# Tuning an antibody against Aste57867_24379

The target is the Aste57867_24379 protein from Aphanomyces stellatus: MEPMREYTVEDLLEAVKAGRVDNMQAIFDEGHADVNAEGKIMNDNGHEDSRTALAYACELGRNDAVTFLLSRDNIQVDFKCGKVR

The starting antibody Fv, with each chain numbered sequentially: VH: EVQLQESGPSLVKPSQTLSLTCSVTGDVDDDDDWSWIRKFPGNKLEYMGYIESDGDTYYHPSLKSRISITRDTSKNQYYLQLNSVTTEDTATYYCASFDGDVWGAGTTVTVSS VL: DIVLTQSPATLSVTPGDSVSLSCRASQSVQLLLHWYQQKSHESPRLLIKYVKFSLSGIPSRFSGSGSGTDFTLSINSVETEDFGMYFCQQVYSLPFTFGGGTKLEIK

Folding the sequences together gives this model.
Amino acid sequence: MEPMREYTVEDLLEAVKAGRVDNMQAIFDEGHADVNAEGKIMNDNGHEDSRTALAYACELGRNDAVTFLLSRDNIQVDFKCGKVR
Amino acid sequence: EVQLQESGPSLVKPSQTLSLTCSVTGDVDDDDDWSWIRKFPGNKLEYMGYIESDGDTYYHPSLKSRISITRDTSKNQYYLQLNSVTTEDTATYYCASFDGDVWGAGTTVTVSS
Amino acid sequence: DIVLTQSPATLSVTPGDSVSLSCRASQSVQLLLHWYQQKSHESPRLLIKYVKFSLSGIPSRFSGSGSGTDFTLSINSVETEDFGMYFCQQVYSLPFTFGGGTKLEIK
């Protein structure tokens, strides 16, 4: 593990929110990301909440992000992934 | 562990309203969303719609003019109404968790004069 | 609506055989495809979500593969308890839709 890049789980969640799979790829190319980490998001009501990237992508209907995350080796899919649109 | 059970009439006359209840028991998660699915004679499954934990709903476009999904959170009960039924609404009706992990046993409804 | 076409409609096998069930989508659903089993007089049972992720308690002889429009459920060494209907479901686009099913029956 090398300390060069400081991508956080919140950076991953922001890339998910923006639908930027290229940014998600860059975060995982750095090699330190935990695909299953929970991070803080601001929901549509303005309240702080906690999500994995996959749960957040599912909630937002970001199908390309969902597919990217499902392709990660150690992805956990046990959470309730509910909403499309 | 969560259990679902559908209840309601097994026979409904054409033009009437079909009303079904889904009762949810066990370790109920307040964040859960619940779906109604039906299976026609001939093994064709149709996703009818769902209700979210906040009360928002989705309905299949072909049913939108005559379907209603509602709830009573104090009883953990979820309701399906289907208005103006025809014989083509004859099916086994299921409630299920949104992600499909848990299904009720199903209730068969025949629409006939 | 996204149409899912399952083939064959009926698959007759002897216990111990290995089989593959096909599900083809009318447009890409990426990896957002689930598999269900339904035995006689039972409700559907979710076997596999998102193409390849087996639910807890599903025997390891069940596996899934595919992406986009072409998906396969494989059963390695069919057991007598496996006979019944199998359905695919896409969860890519509302309305979510199911395939027409494959009946797995004893030869």

All structures and outcomes here are computed, with each effect taken from a comparison of predicted interfaces, so none is a measurement.

1. What happens with heavy D33Q/E52W and light K52T? Heavy D33 forms a salt bridge with target K83, heavy E52 has no steady contact, and light K52 grazes target L70. The variant is predicted to impair binding and is set aside. It cannot be placed reliably on the target. Losing the charge pair is a plausible cause, though the other swaps may contribute.

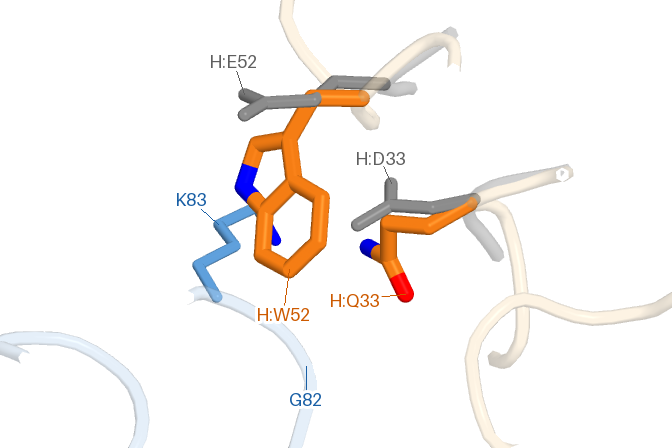
Heavy D33Q/E52W overlaid on the parent pose near target G82 and K83, with old side chains gray, new ones orange and target residues blue. Here and below, any dashes link polar atoms that lie close in one sampled model; some don't hold up in repeat predictions, and the text doesn't count them.

2. How does heavy D29E with light Y50V fare? Heavy D29 makes no lasting contact, while light Y50, in CDR-L2, rests against target L70 and C81. Predicted binding is impaired, so the parent sequence stays. No dependable pose emerges. Valine may be too short to replace the ring, but its effect is not isolated.

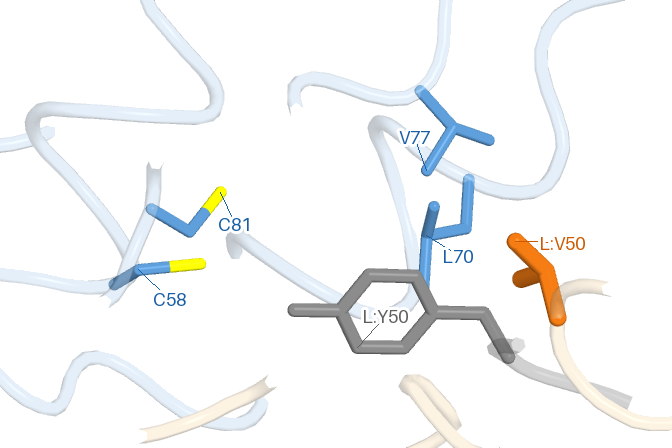
Light Y50V with target C58, L70, V77 and C81.

3. What about light L31S/Y50Q? L31, in CDR-L1, lies against target T67 and L70, and Y50 shares that leucine. This pair is predicted to impair binding and is dropped. Its placement is uncertain, perhaps because two polar side chains now face a largely nonpolar patch.

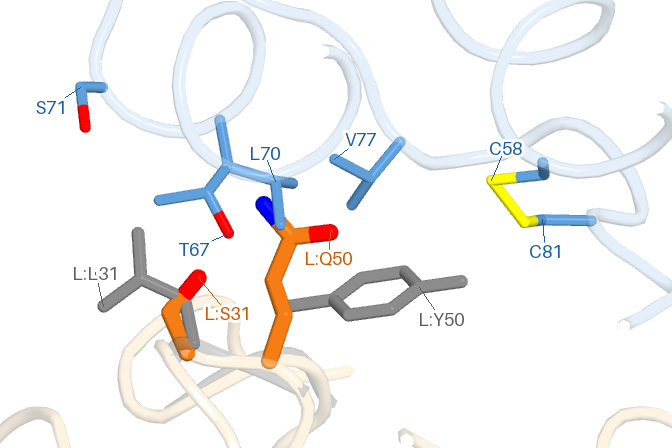
Light L31S/Y50Q overlaid on the parent pose near target T67, L70 and C81.

4. What does light Y50F do alone? The swap removes only the hydroxyl from the ring touching target L70 and C81. It is predicted to improve binding, and the variant becomes the parent sequence. F50 sits against target C58, L70 and F79. These nonpolar neighbors probably suit a plain ring better, since a hydroxyl is costly to bury without a partner.

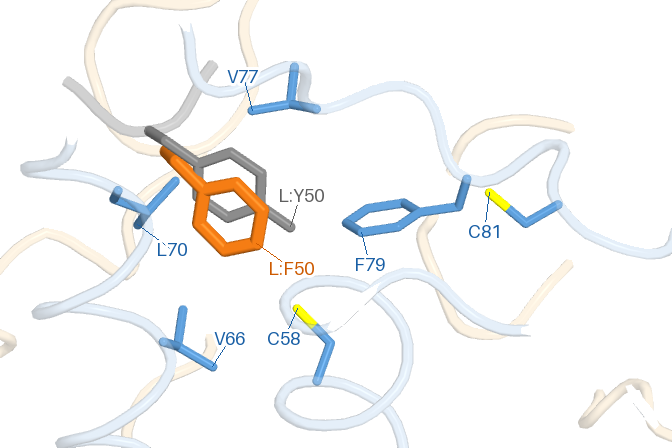
Light Y50F among target C58, L70, F79 and C81.

5. What follows from light Q30Y/L31H/F50V? Q30 hydrogen bonds to target D64 and T67, L31 touches target T67 and L70, and F50 covers target C58, L70 and F79. The prediction is that binding is greatly impaired, and the variant is discarded. It has no trustworthy pose. Polar and nonpolar contacts along a target helix are altered together, so no single swap can be blamed.

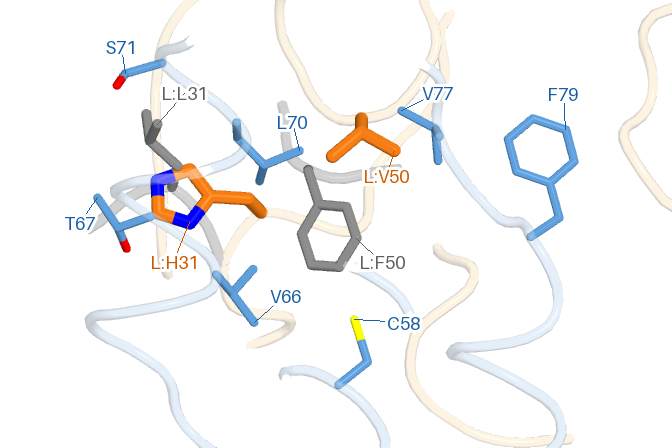
Light L31H/F50V with target C58, T67, L70 and F79.

6. How does the single swap light Q30S behave? Glutamine here leans on target T67 and hydrogen bonds to it and to target D64. Serine is predicted to impair binding, so Q30 stays. The complex is no longer modelled with confidence. Serine can also form hydrogen bonds, but it probably lacks the reach to make these.

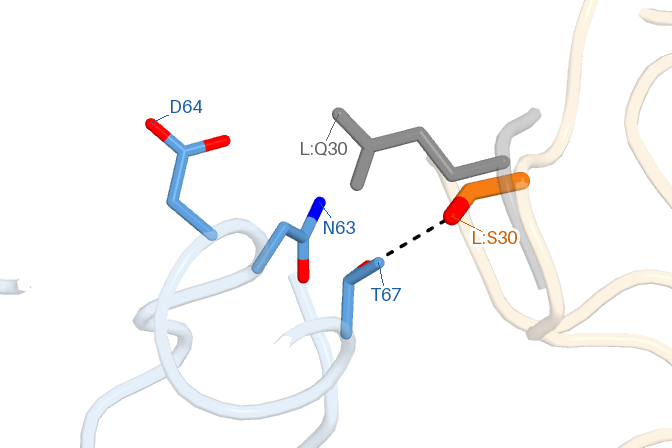
Light Q30S beside target N63, D64 and T67.

7. What comes of heavy D99G/D101W with light S93G? In CDR-H3, D99 just brushes target F79 and D101 has no steady partner, nor does light S93 in CDR-L3. The trio is predicted to improve binding greatly and forms the new parent sequence. The pose shifts, with W101 lying on target F79 and K80, G99 skimming target V84 and R85, and G93 still free. Heavy D33 packs against target K83 and forms a salt bridge with it, while heavy F98 reaches target V84. The broad tryptophan ring is an appealing explanation, although the glycines could help the loops adjust.

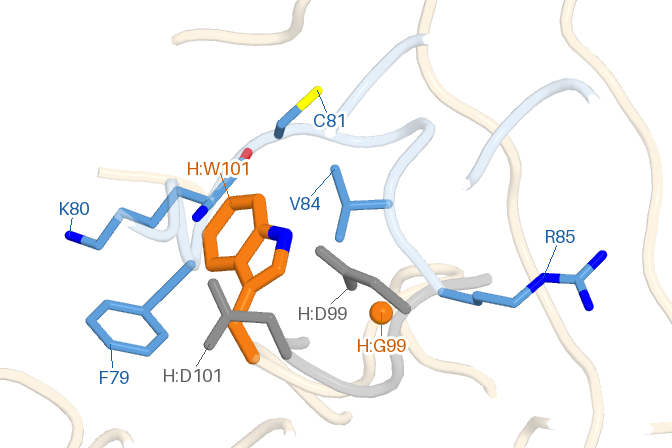
Heavy D99G/D101W with target F79, K80, V84 and R85.

8. What is the effect of light F53H? This CDR-L2 phenylalanine spreads over target L70, I75, V77 and F79. Predicted binding is essentially unchanged, and the parent sequence is retained. H53 keeps only target V77, and light Q30 loses a contact with target N63. The contacts do not explain why this costs so little.

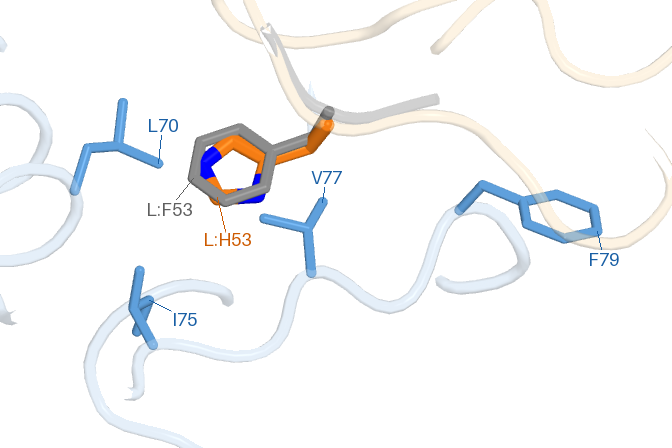
Light F53H facing target L70, I75, V77 and F79.

9. Where does heavy W101D with light L94S lead? W101 covers target F79 and K80, whereas L94 has no regular contact. The model predicts impaired binding, and neither swap is kept. Neither new residue engages the target, and the pose moves. Light L32 picks up target N63 as light Q30 lets go, while heavy D33 and F98 lose packing on target K83 and R85, respectively. The missing tryptophan is the likelier cause, since aspartate offers little surface to an aromatic neighbor.

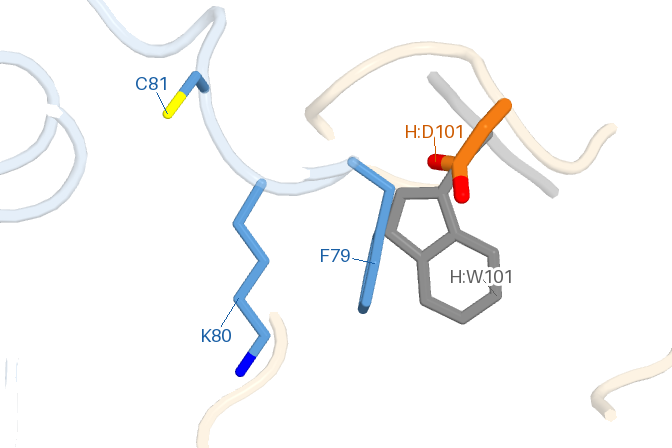
Heavy W101D near target F79, K80 and C81.

10. How do heavy D33L and light L31T play out? D33, in CDR-H1, pairs with target K83, and L31 nestles against target T67 and L70. Together they are predicted to impair binding severely, leaving the parent sequence in place. No reliable arrangement is found. Leucine cannot make a salt bridge and threonine offers less nonpolar surface, so either could be responsible.

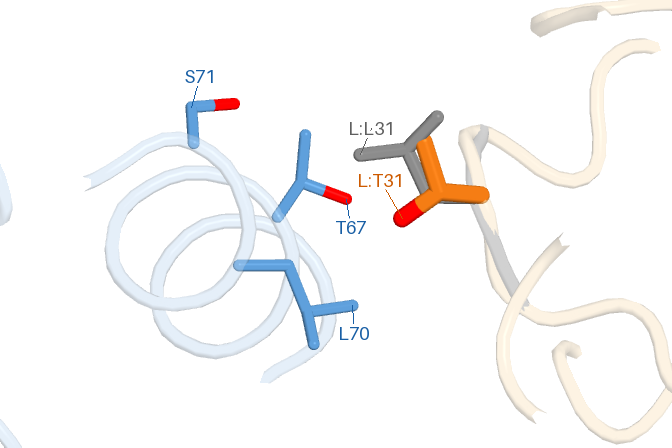
Light L31T overlaid on the parent pose beside target T67, L70 and S71.

11. What if light F53H is combined with heavy F98M? F98, in CDR-H3, presses on target K83, V84 and R85, while F53 spans target L70, I75, V77 and F79. This variant is predicted to improve binding, and both swaps join the parent sequence. M98 only grazes target G82, V84 and R85, and H53 holds target V77. Because F53H alone was neutral, the gain seems to come from methionine or the pairing. A flexible side chain might leave the target's tail more room, but the contacts do not establish that.

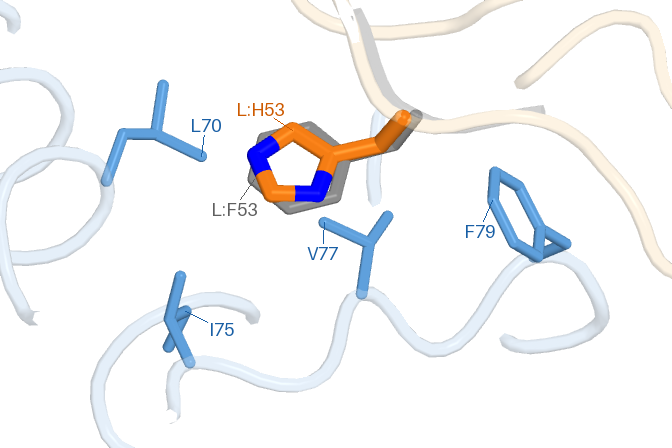
Light F53H with target L70, I75, V77 and F79.

12. What do light H34Y/F50L/F96I do together? H34 touches target R85 and hydrogen bonds to its backbone, F96 also lies against that arginine, and F50 now meets target L70, V77 and V84. A large impairment of binding is predicted, and the swaps are left behind. The pose becomes uncertain, possibly because the surroundings of R85 and the nonpolar patch are reshaped at once.

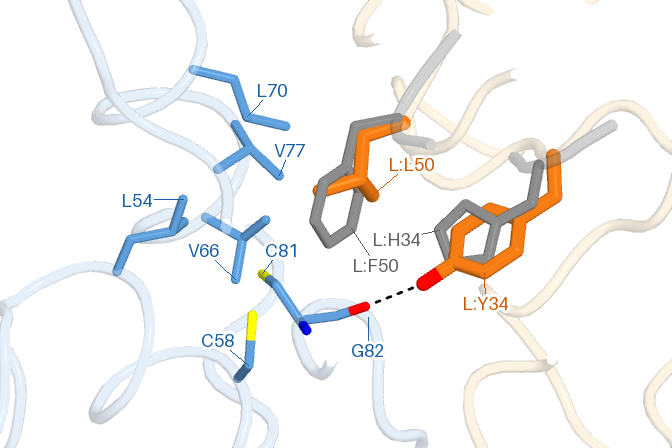
Light H34Y/F50L near target L70, V77, C81 and G82.

13. How does light F50Y/S54D compare with the parent sequence? F50 contacts target L70, V77 and V84, and S54 lightly touches target F79. The pair is predicted to impair binding and is not adopted. Y50 keeps L70 and V77 but not V84, D54 finds no partner, and light V91 loses its packing and backbone hydrogen bond with target R85. This fits the earlier preference for phenylalanine, though the added charge may also matter.

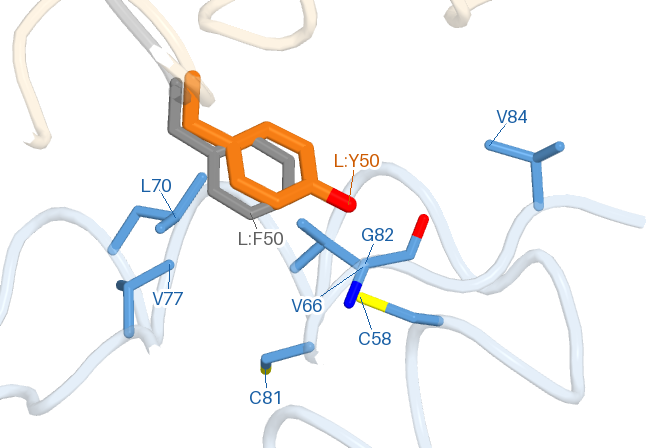
Light F50Y among target L70, V77 and V84.

14. And light H53R/S54T? H53 rests on target V77, with S54 at the edge of target F79. Binding is impaired in the prediction, so the parent sequence stands. R53 retains V77 and adds a hydrogen bond to the backbone of target L70, while T54 has no steady contact. The new bond may not repay placing a charge beside nonpolar residues, but the threonine's share is unknown.

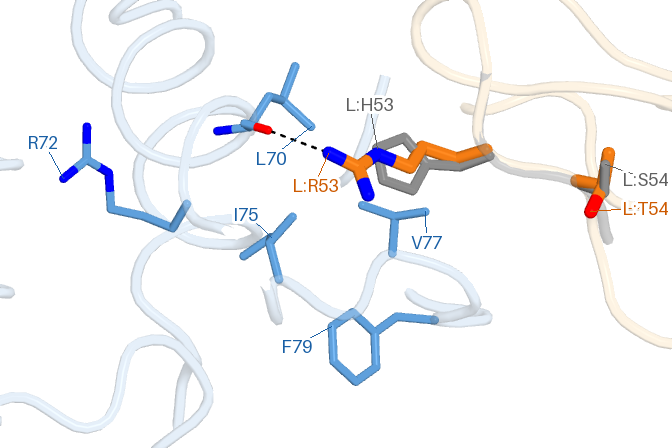
Light H53R/S54T with target L70, V77 and F79.

15. What results from heavy D31K with light H53I? D31, in CDR-H1, forms a salt bridge with target R51 but sits near the like charge of target D49. H53 touches target V77. These swaps are predicted to impair binding and go no further. K31 pairs with D49 instead, and I53 still meets V77. Reversing the charge merely trades salt bridges, and the contacts leave the decline unexplained.

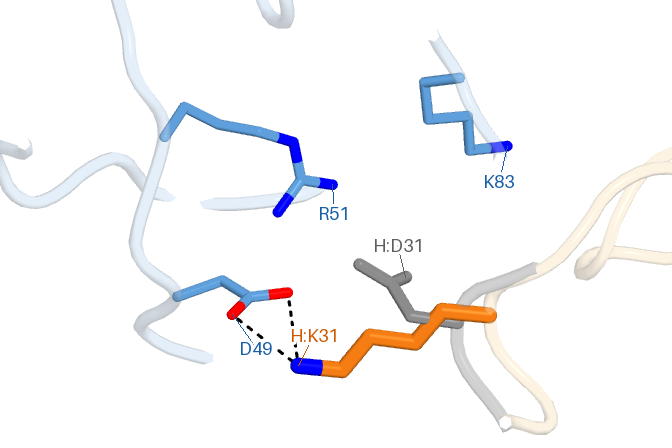
Heavy D31K near target D49, R51 and K83.

16. What happens with light K49R/F50Q? The framework residue K49 lies along target V77 and F79 and hydrogen bonds to the backbone of target R85. F50 sits on target L70, V77 and V84. Predicted binding is sharply impaired, and the parent sequence is unchanged. The variant has no convincing pose. Glutamine probably suits the nonpolar patch poorly, and arginine's wider tip may not fit where lysine does.

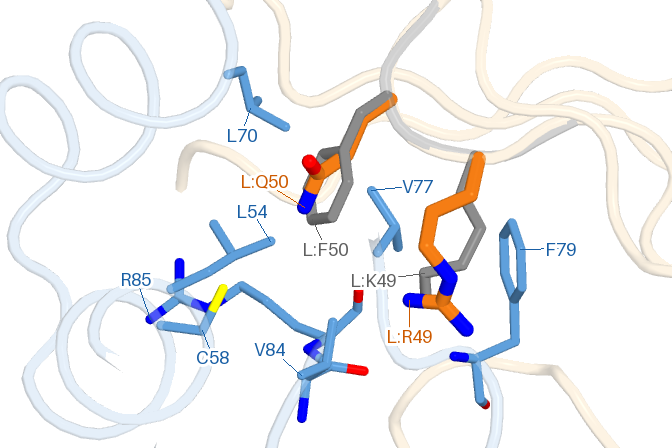
Light K49R/F50Q overlaid on the parent pose near target L70, V77, F79 and R85.

17. How does heavy W101D fare alongside light H53F? W101 now stretches across target F79, K80, C81 and G82, and H53 contacts target V77. The combination is predicted to impair binding, so both parent residues remain. F53 reaches target L70, I75 and V77, but D101 makes no lasting contact. Light K49 and L55 lose target F79, light F50 loses target V77, and heavy E52 nears the like charge of target D44. As in variant 9, removing tryptophan seems to loosen contacts beyond its own.

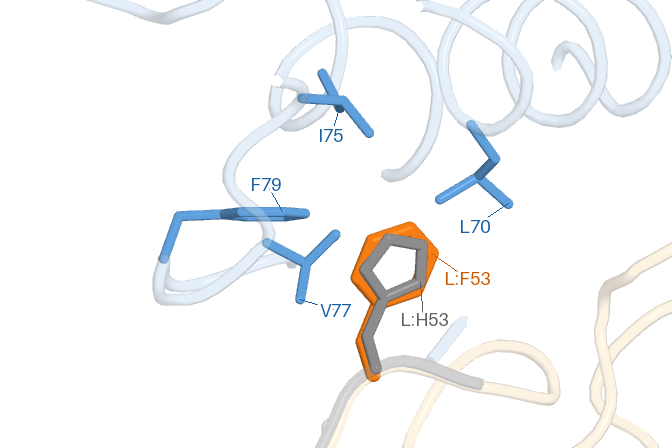
Light H53F with target L70, I75, V77 and F79.

18. What does light H34Y do by itself? H34, at the end of CDR-L1, packs against target R85 and hydrogen bonds to its backbone. Tyrosine is predicted to impair binding and is not kept. It only brushes target C81 and G82, while light V91 loses target R85 and light K49 and L55 lose target F79. The larger ring probably displaces the target's tail. The decline is milder than in variant 12, suggesting that light F50L or F96I added to that one.

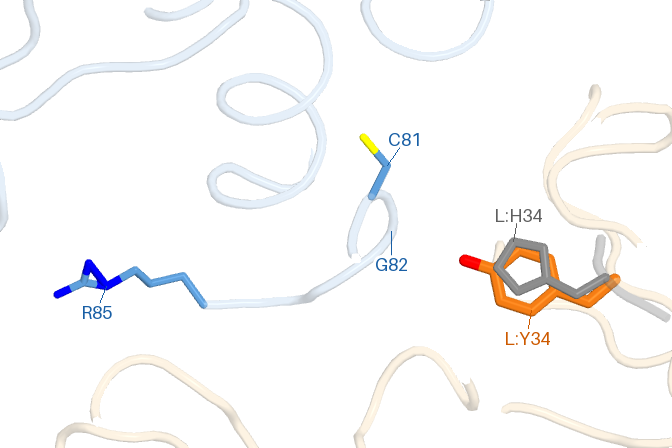
Light H34Y beside target C81, G82 and R85.

The best design is variant 11, which carries heavy F98M/D99G/D101W and light Y50F/F53H/S93G. It has a confidently modelled interface and is predicted to bind far better than the starting antibody.

Its sequence is: VH: EVQLQESGPSLVKPSQTLSLTCSVTGDVDDDDDWSWIRKFPGNKLEYMGYIESDGDTYYHPSLKSRISITRDTSKNQYYLQLNSVTTEDTATYYCASMGGWVWGAGTTVTVSS VL: DIVLTQSPATLSVTPGDSVSLSCRASQSVQLLLHWYQQKSHESPRLLIKFVKHSLSGIPSRFSGSGSGTDFTLSINSVETEDFGMYFCQQVYGLPFTFGGGTKLEIK

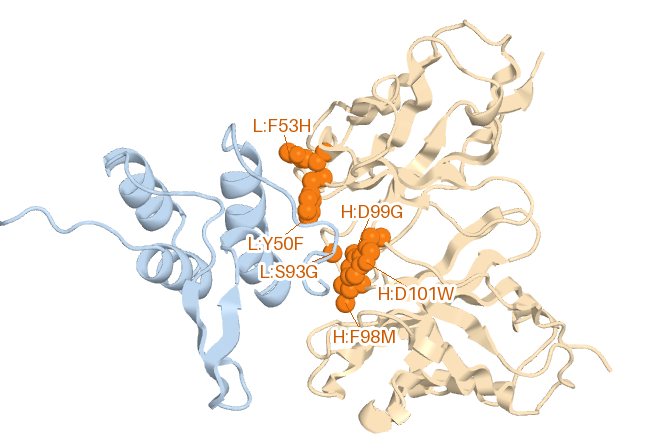
The final complex, with the target pale blue, the antibody pale orange and side chains that differ from the start as orange spheres.

For this target, the predictions favor nonpolar rings facing the patch around its L70, V77 and F79. That means phenylalanine at light 50 and, on evidence from combined swaps, tryptophan at heavy 101. Light 53 accepts histidine or phenylalanine, and flexible methionine appears to suit heavy 98. Along the target helix, the favored residues are glutamine at light 30, long enough to reach target D64 and T67, and probably leucine at light 31.

At the target's tail, the predictions favor histidine at light 34, which holds target R85 together with light K49, V91 and F96. Aspartate at heavy 33 for target K83 also looks worth keeping, though it was never changed alone. The swaps they suggest avoiding are a shorter side chain at light 30, tyrosine at light 34 or 50 and, less certainly, small or polar residues at light 31 and 50 or aspartate at heavy 101.